# Mutating an antibody Fv against a Woeseia oceani HPt domain-containing protein

The starting design was an antibody Fv modelled against an HPt domain-containing protein from Woeseia oceani, sitting across a short strand and two helical segments. Every structure and binding outcome here came from computation, and none was measured.

Target sequence (possibly one domain of the protein): MDHSQENYAERHGRVPGSMSAMTTVDIADPFARQLMARYLSHRQQDLIEMRRAVANDDFDTIKLTGHNMHGSGSAYGLDRISELGAGLETAAIRQDRQAISGLIDDLERFVRELSIA

Starting design: VH: QVQLQQSGAELVRPGASVTLSCKASGYSPTIPFIHWVKQTPVHGLEWIGTIHLRKGMKAYNQKFKGKAILTAGKSSSTAYMELRSLTSEDSAVYYCTGSGYSKEYWGQGTLVTVSA VL: DVVMTQTPLSLPVSLGDQASISCRSSQSVVDSDGQTWLHWYLQKPGQSPNLLIYKVSNRASGVPDRFSGSGSGTDFTLKISRVEAEDLGVYFCSQFSNNQITFGGGTKLEIK

Predicted structure:
């Protein structure tokens, strides 16, 4: 697992400084850890699908994916994913390609920089 | 703040069934799984099984398959365990437990006494 | 099934002593991701068990630093550097492997 982005971390009460933007989720329950790993792998698929959708002006796919992320992230203790999902849904309704691309990049960075211990 | 509240003590006859409950109370739980544990003086702590509160996925200790049935309530805040065909061997304190990230929560336990 | 064997069964101490409790598994409890799901619990008289140490050496929230866990492979140890009256009770280890959880038989920490 991997990570990073500075602005969102600070807005959500994180203090990264020059320290890595790496976010570590330490899970004591082995069943929950297995589920988290699966949840995050589905977000990797979402990234692939959304990049294709943006390239084809398929805003309905972005809207649905964002909606599902919005509804699921906080249940995994990943409020950032819920926020990104809400942003994606809103940007898709507006058909705002630049906002969508930025949010996809933010999601990719968050998932890349997330470490599950 | 988060607490697991278990149902009250049960006094039941052999051959009956009983359903125990475990409710997450307090602020929004990030507890995906509830684990059920049996405690007796003879066997100590024994894991019975685990249930995902929202999705209903289950895992059982093989020893308790057929004895225990785990379900979750519609609100995704309550877990249930049915104990079937009770015998004196089922007399025990039953705990539910769930874990957030590094913090774990235990219910207060439910005493089940099986007596003719 | 993985059998967890704790020693000693009873551990009488004086306040301020160091205490050491052993937990041995019948086979490795390291999963395919390299995680070692070995936990320690304390059950104080009349209470539910409470998590002390997870994944060998990580203290749970609120657990004092006089508690430490160590070990690898099949041999694990919980140490209490200076026993206090609030530490009395029964200590259990647990493991998870192959979607099964098993507990050790317990070690009763008691004052001499």
């Amino acid at each position: 697992m991997d990570h990073s982005q500075e602005n969102y971390a600070e807005r959500h009460g994180r203090v990264p400084g020059s320290m890595s933007a790496m976010t570590t989720v330490d899970i004591a329950d082995p069943f929950a850890r297995q589920l988290m790993a699966r949840y995050l792998s589905h977000r990797q698929q979402d990234l692939i699908e959304m990049r294709r959708a943006v390239a084809n002006d398929d805003f309905d796919t972005i809207k649905l994916t964002g909606h599902n992320m919005h509804g699921s992230g906080s249940a995994y203790g990943l409020d950032r994913i819920s926020e990104l999902g809400a942003g994606l849904e809103t940007a898709a309704i507006r058909q705002d390609r630049q906002a969508i691309s930025g949010l996809i990049d933010d999601l990719e960075r968050f998932v890349r920089e997330l470490s599950i211990a | 703040q988060v607490q697991l509240q278990q149902s009250g003590a049960e006094l039941v006859r052999p051959g009956a069934s009983v359903t125990l409950s475990c409710k997450a109370s307090g602020y929004s739980p990030t507890i995906p799984f509830i684990h059920w544990v049996k405690q007796t003086p003879v066997h100590g702590l024994e894991w019975i099984g685990t249930i995902h509160l929202r999705k209903g996925m289950k895992a059982y200790n093989q020893k308790f398959k057929g004895k225990a049935i785990l379900t979750a309530g519609k609100s995704s805040s309550t877990a249930y365990m049915e104990l079937r065909s009770l015998t004196s061997e089922d007399s025990a304190v039953y705990y539910c437990t769930g874990s957030g990230y590094s913090k774990e929560y235990w219910g207060q336990g439910t005493l089940v006494t099986v007596s003719a | 099934d993985v059998v967890m064997t704790q020693t000693p069964l009873s551990l009488p101490v004086s306040l301020g002593d160091q205490a050491s409790i052993s937990c041995r598994s019948s086979q490795s409890v390291v999963d395919s991701d390299g995680q070692t799901w070995l936990h320690w619990y304390l059950q104080k008289p009349g209470q539910s068990p409470n998590l002390l140490i997870y994944k060998v050496s990580n203290r749970a929230s609120g657990v004092p630093d006089r508690f430490s866990g160590s070990g690898s492979g099949t041999d694990f140890t919980l140490k209490i550097s200076r026993v206090e009256a609030e530490d009395l009770g029964v200590y259990f280890c647990s493991q998870f492997s192959n979607n099964q959880i098993t507990f050790g038989g317990g070690t009763k920490l008691e004052i001499k």

HC and LC mark the binder's heavy and light chains, and numbering is sequential along each chain.

HC F33, H35, T50 and A59, with LC F96, surrounded target F31. HC H35 also hydrogen-bonded to target D29, and CDR-H2 reached target A75 and Y76. LC W37 covered target A28, D29, P30 and R33, while LC D33 and K55 formed salt bridges with target R33 and D26, respectively.

## Round 1: LC N99

LC N99->M, in CDR-L3, was predicted to weaken binding. The asparagine had only grazed target F31 and Q34, and the variant could not be placed reliably on the target. Such light contacts did not explain the loss, and the starting design remained the current lead.

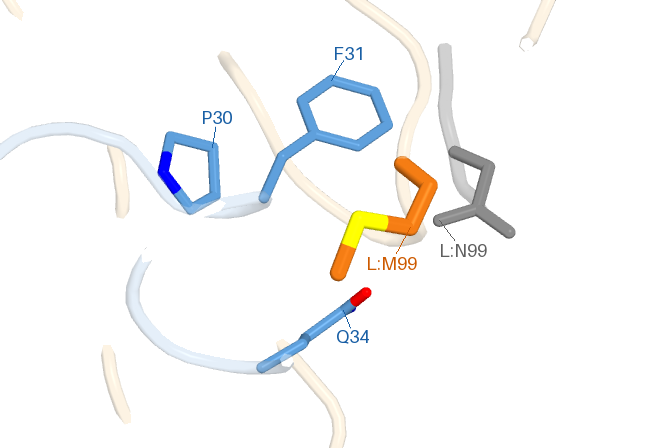
LC N99->M laid onto the earlier pose, with the old side chain gray, the new one orange and target P30, F31 and Q34 blue. Throughout, dashed lines are the polar contacts of just the one model drawn; a bond that most other predictions lack is treated as absent in the text.

## Round 2: HC S99

The CDR-H3 mutation HC S99->L was computed to be unfavorable and was dropped. Serine had rested against target D29, whereas leucine gave no dependable binding mode. A bulky hydrophobic side chain probably fitted poorly beside that carboxylate.

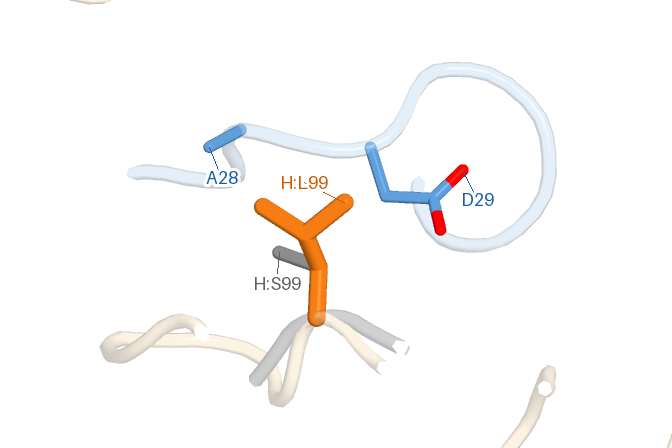
HC S99->L beside target A28 and D29.

## Round 3: HC K55

HC K55->L, in CDR-H2, was predicted to strengthen binding, and the variant became the current lead. Lysine had hydrogen-bonded to target Y76; leucine lay against it instead, suggesting that the aromatic ring suited a nonpolar neighbor. The pose shifted, bringing HC Y27 onto target R11 and taking HC H52 off target L35.

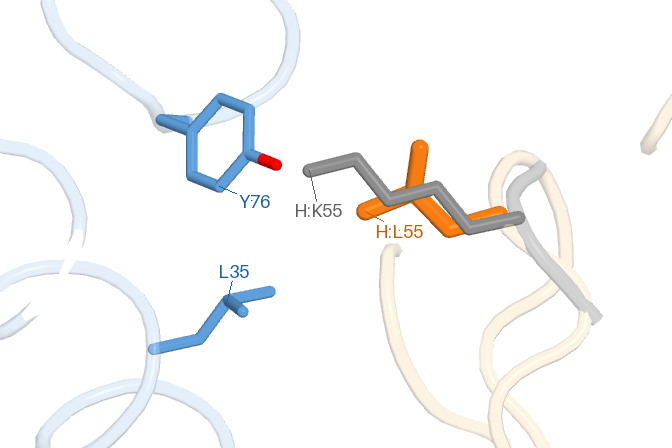
HC K55->L near target L35 and Y76, with the old binder laid onto the new pose.

## Round 4: HC F33 and R54, LC D33 and W37

Together, HC F33->Y, HC R54->I, LC D33->E and LC W37->M left predicted binding about the same and were not kept. The tyrosine still met target F31, A32 and L35, the isoleucine met target A75, and the glutamate preserved the salt bridge to target R33. At framework position LC 37, methionine retained only target P30.

LC N99 gained a hydrogen bond to target Q34, but HC Y27 left target R11, and LC K55 lost its bond to the target I27 backbone and neared the like-charged target R33. Gains and losses may have cancelled.

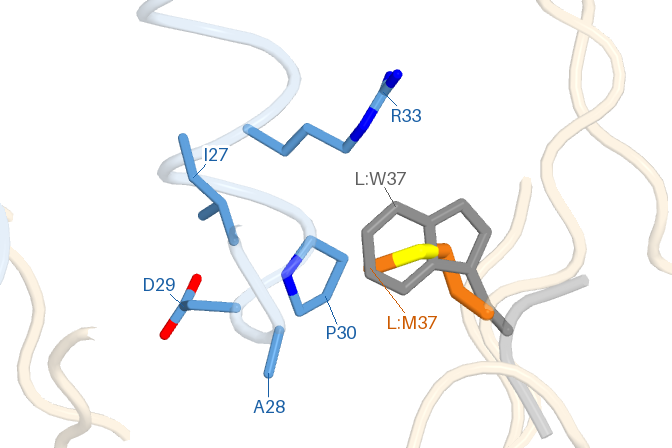
LC W37->M with target I27, A28, D29, P30 and R33.

## Round 5: HC H35 and LC D33

Pairing HC H35->V in CDR-H1 with LC D33->Y in CDR-L1 was computed to be strongly unfavorable, so the current lead stood. No reliable complex emerged. Valine could not reproduce the histidine's hydrogen bond to target D29, nor tyrosine the salt bridge to target R33. Either loss, or both, could have been responsible.

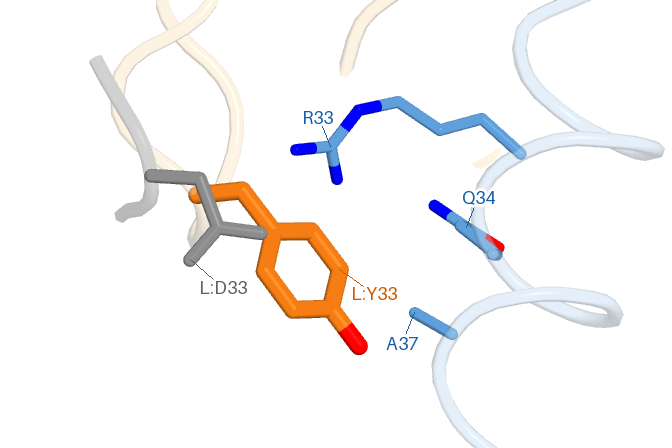
LC D33->Y near target R33, Q34 and A37.

## Round 6: HC T30 and LC Q35

HC T30->N in CDR-H1 and LC Q35->I in CDR-L1 were computed to be favorable together, and both were carried forward. HC 30 traded a glancing contact with target R11 for one with target S74. LC 35 stayed against target R33, whose aliphatic stem may have suited isoleucine. As the pose moved, HC R54 gained a hydrogen bond to the target G71 backbone and HC Y27 left target R11. Neither mutation could be credited alone.

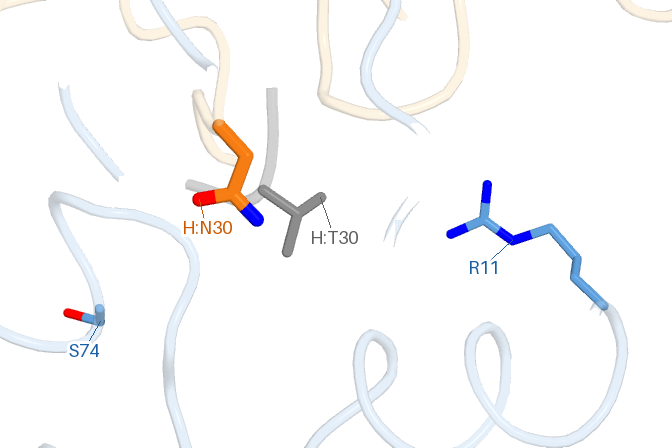
HC T30->N with target R11 and S74.

## Round 7: HC L55 and LC F96

HC L55->F with LC F96->I was predicted to weaken binding and was set aside. The new phenylalanine reached target A75 as well as Y76, but the CDR-L3 isoleucine kept only target P30 and lost F31. Losing that aromatic pairing was a plausible cause, though it was not isolated.

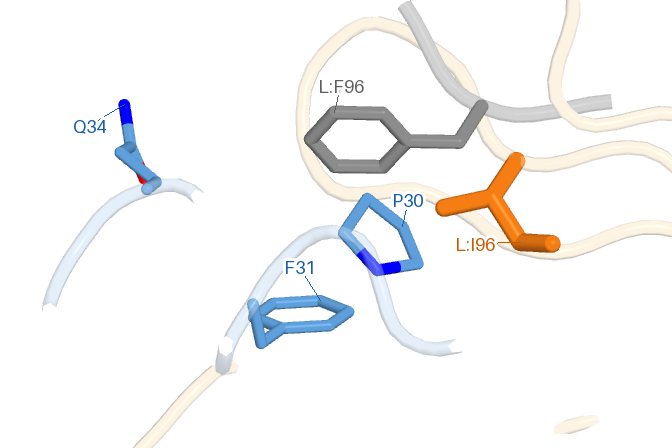
LC F96->I beside target P30, F31 and Q34.

## Round 8: HC S99 and LC I35

HC S99->A and LC I35->L were computed to be roughly neutral, leaving the current lead in place. They kept their respective contacts with target D29 and R33, and HC H52 picked up target A75. Set beside round 2, this suggested that small size mattered more than a hydroxyl at HC 99.

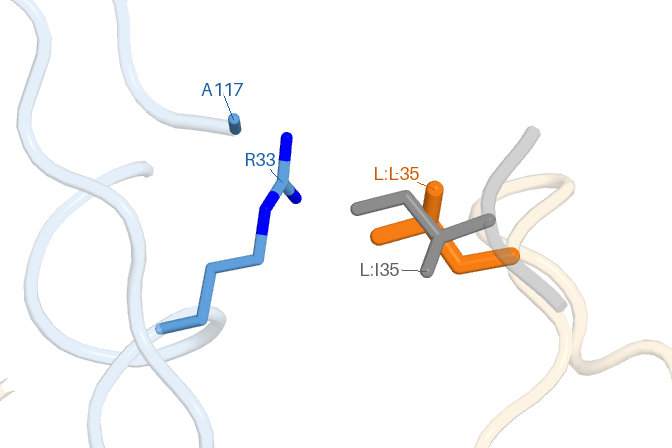
LC I35->L with target R33 and A117.

## Round 9: HC Y101

HC Y101->L, in CDR-H3, made little difference to predicted binding and was not adopted. Tyrosine had leaned on target I27 and M36, while leucine only skimmed target V25 through A28. The ring apparently contributed little overall.

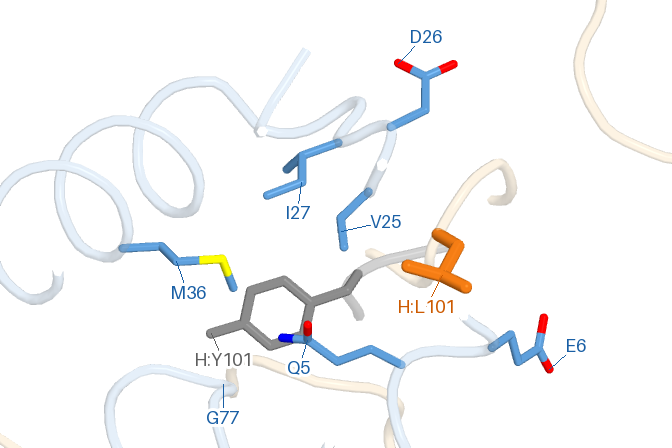
HC Y101->L among target residues including V25, D26, I27 and M36.

## Round 10: HC F33 and R54, LC Y54

The combination of HC F33->L, HC R54->K and LC Y54->D was computed to be about neutral, and the current lead was retained. In CDR-H1, leucine covered target F31, A32 and L35 as phenylalanine had. The lysine gave up the arginine's hold on target G71 and A75, and the CDR-L2 aspartate lost the tyrosine's contacts with target D26 and A28. The contacts did not explain why these losses were tolerated.

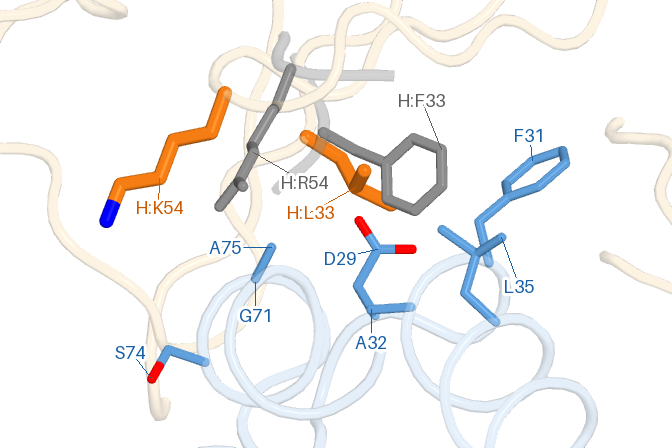
HC F33->L and HC R54->K with target residues including F31, A32, L35, G71 and A75.

## Round 11: LC Y54

On its own, LC Y54->N was predicted to weaken binding and was discarded. Asparagine still touched target A28 but lost the hydrogen bond and packing with target D26, probably because it was too short. HC R54 also lost its bond to the target G71 backbone. The accompanying mutations in round 10 may have masked a similar cost.

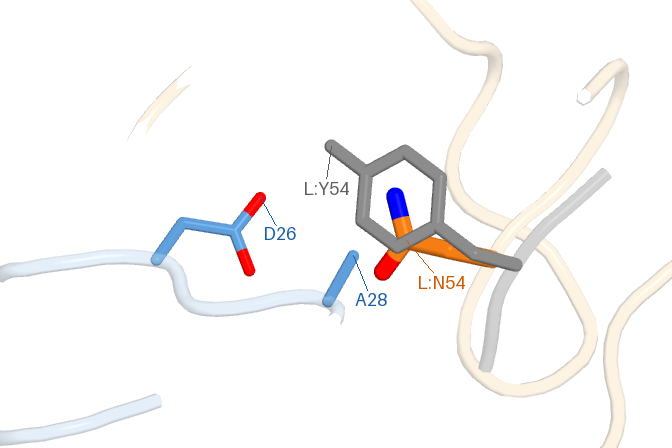
LC Y54->N beside target D26 and A28.

## Round 12: HC H35 and Y101, LC W37 and F96

HC H35->Y, HC Y101->T, LC W37->Y and LC F96->L were together predicted to weaken binding greatly, and none was kept. The variant had no trustworthy placement. The original residues at HC 35, LC 37 and LC 96 had enclosed target D29, P30 and F31, while HC Y101 had met target I27 and M36. Reshaping so much at once probably spoiled the central fit.

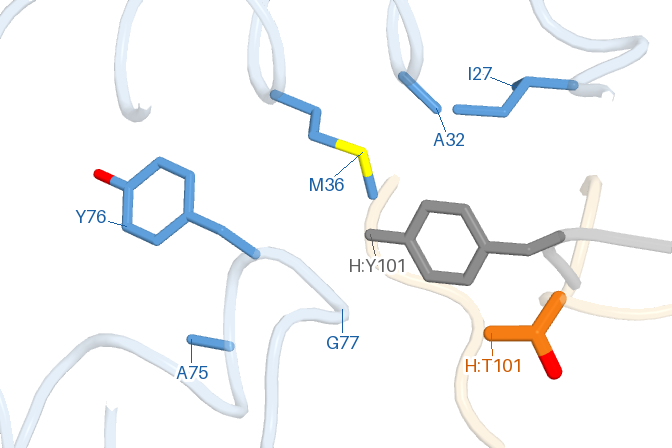
HC Y101->T laid onto the earlier pose, near target residues including I27, M36 and Y76.

## Round 13: HC R54

With HC R54->K alone, in CDR-H2, predicted binding was essentially unchanged, and arginine stayed. Lysine kept the contact with target A75 but not the hydrogen bond to the target G71 backbone, implying that this bond was dispensable.

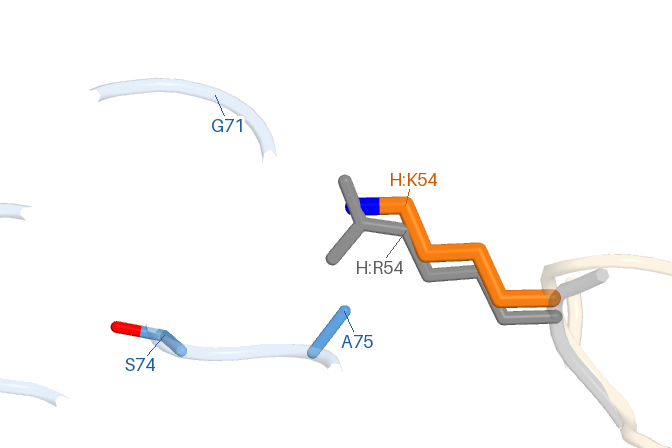
HC R54->K with target G71, S74 and A75.

## Round 14: LC W37 and K55

LC W37->T plus LC K55->H was computed to be unfavorable and went no further. Of the tryptophan's broad footprint, threonine kept only target P30. In CDR-L2, histidine bonded to the target V25 backbone, replacing the lysine's salt bridge to target D26 and its bonds to the backbone of target I27 and A117.

In the altered pose, LC D31 formed a salt bridge with target R33, but the hydrogen bonds from LC Y54 to target D26 and from HC R54 to target G71 disappeared. Since round 4 had tolerated a smaller footprint at LC 37, the loosened hold on target D26 was a likely, though unproven, contributor.

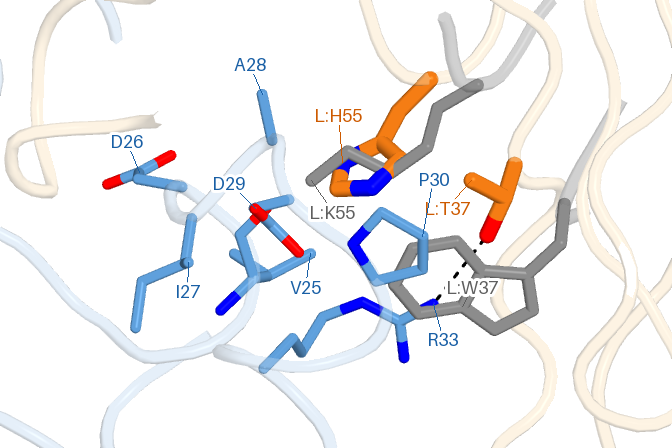
LC W37->T and LC K55->H along target V25 to P30 and R33.

## Round 15: HC P29, F33, M57 and Y101

HC P29->S, HC F33->L, HC M57->I and HC Y101->L were jointly predicted to strengthen binding, and all entered the current lead. HC 29 had no lasting target contact before or after. HC L33 kept target F31, A32 and L35, while HC 57, in CDR-H2, withdrew to the fringe of target L35. HC 101 exchanged target I27 and M36 for V25 and made a backbone-to-backbone hydrogen bond with target A28.

The Fv resettled, with HC I31 against target A32 and Y76 and HC H52 against target A75. Both leucines had appeared in neutral variants, so the gain may have come from the loops repositioning together.

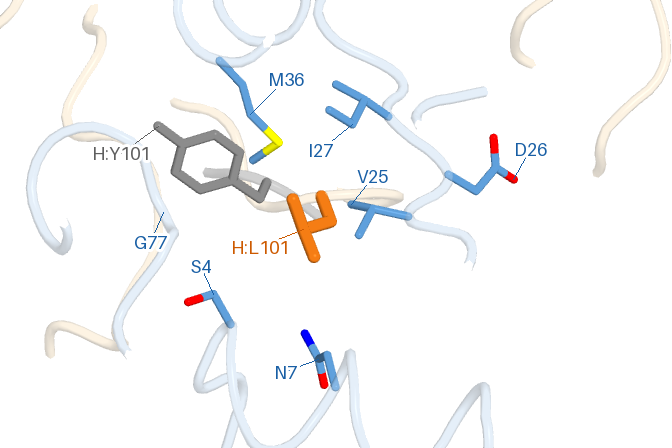
HC Y101->L near target residues including V25, D26, I27, M36 and G77.

## Round 16: HC G100 and S102, LC S97

HC G100->D and HC S102->T in CDR-H3, with LC S97->T in CDR-L3, were computed to be favorable and were kept. HC 102 went from brushing target D26 and A28 to sitting against D26 and I27, perhaps helped by threonine's extra methyl group. The other two positions made no consistent target contact in either form, although they may have shaped their loops. LC N99 settled against target F31, and HC S99 lost its packing with target D29. The separate contributions remained unresolved.

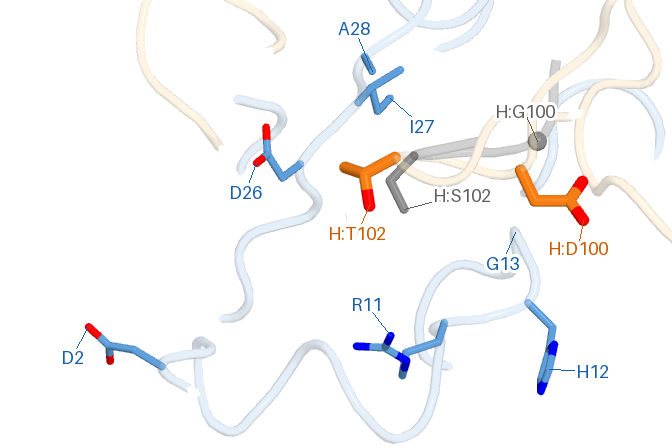
HC S102->T and HC G100->D with target residues including R11, D26, I27 and A28.

## The final design

The round 16 variant was the best overall and was predicted to bind far more strongly than the start. It carried HC P29->S, T30->N, F33->L, K55->L, M57->I, G100->D, Y101->L and S102->T, with LC Q35->I and S97->T.

Final design: VH: QVQLQQSGAELVRPGASVTLSCKASGYSSNIPLIHWVKQTPVHGLEWIGTIHLRLGIKAYNQKFKGKAILTAGKSSSTAYMELRSLTSEDSAVYYCTGSDLTKEYWGQGTLVTVSA VL: DVVMTQTPLSLPVSLGDQASISCRSSQSVVDSDGITWLHWYLQKPGQSPNLLIYKVSNRASGVPDRFSGSGSGTDFTLKISRVEAEDLGVYFCSQFTNNQITFGGGTKLEIK

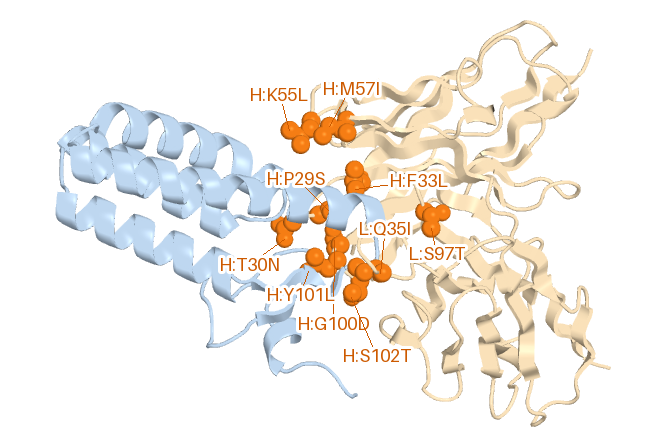
The whole final complex, with the target pale blue, the binder pale orange and side chains that differ from the start as orange spheres.

## What this target wanted from a binder

The predictions favored a largely hydrophobic pocket for target F31, lined in the end by HC L33, H35, W47, T50 and A59 and LC F96, N99 and I101. HC 33 accepted either an aromatic residue or leucine. Around the pocket, they favored keeping partners for the target's charges: HC H35 and a small residue at HC 99 for target D29, LC Y54 and K55 for target D26, and an acid at LC 33 for target R33.

Leucine at HC 55, against target Y76, was the only predicted gain traced to a single mutation. An aliphatic residue at LC 35, leucine at HC 101 and threonine at HC 102 were favored as parts of combinations, while HC 54 tolerated substitution.

The predictions argued against leucine at HC 99, methionine at LC 99 and asparagine at LC 54. They also favored leaving HC H35, LC K55 and LC F96 alone: every variant that replaced one of them was computed to be unfavorable, though each also carried other mutations.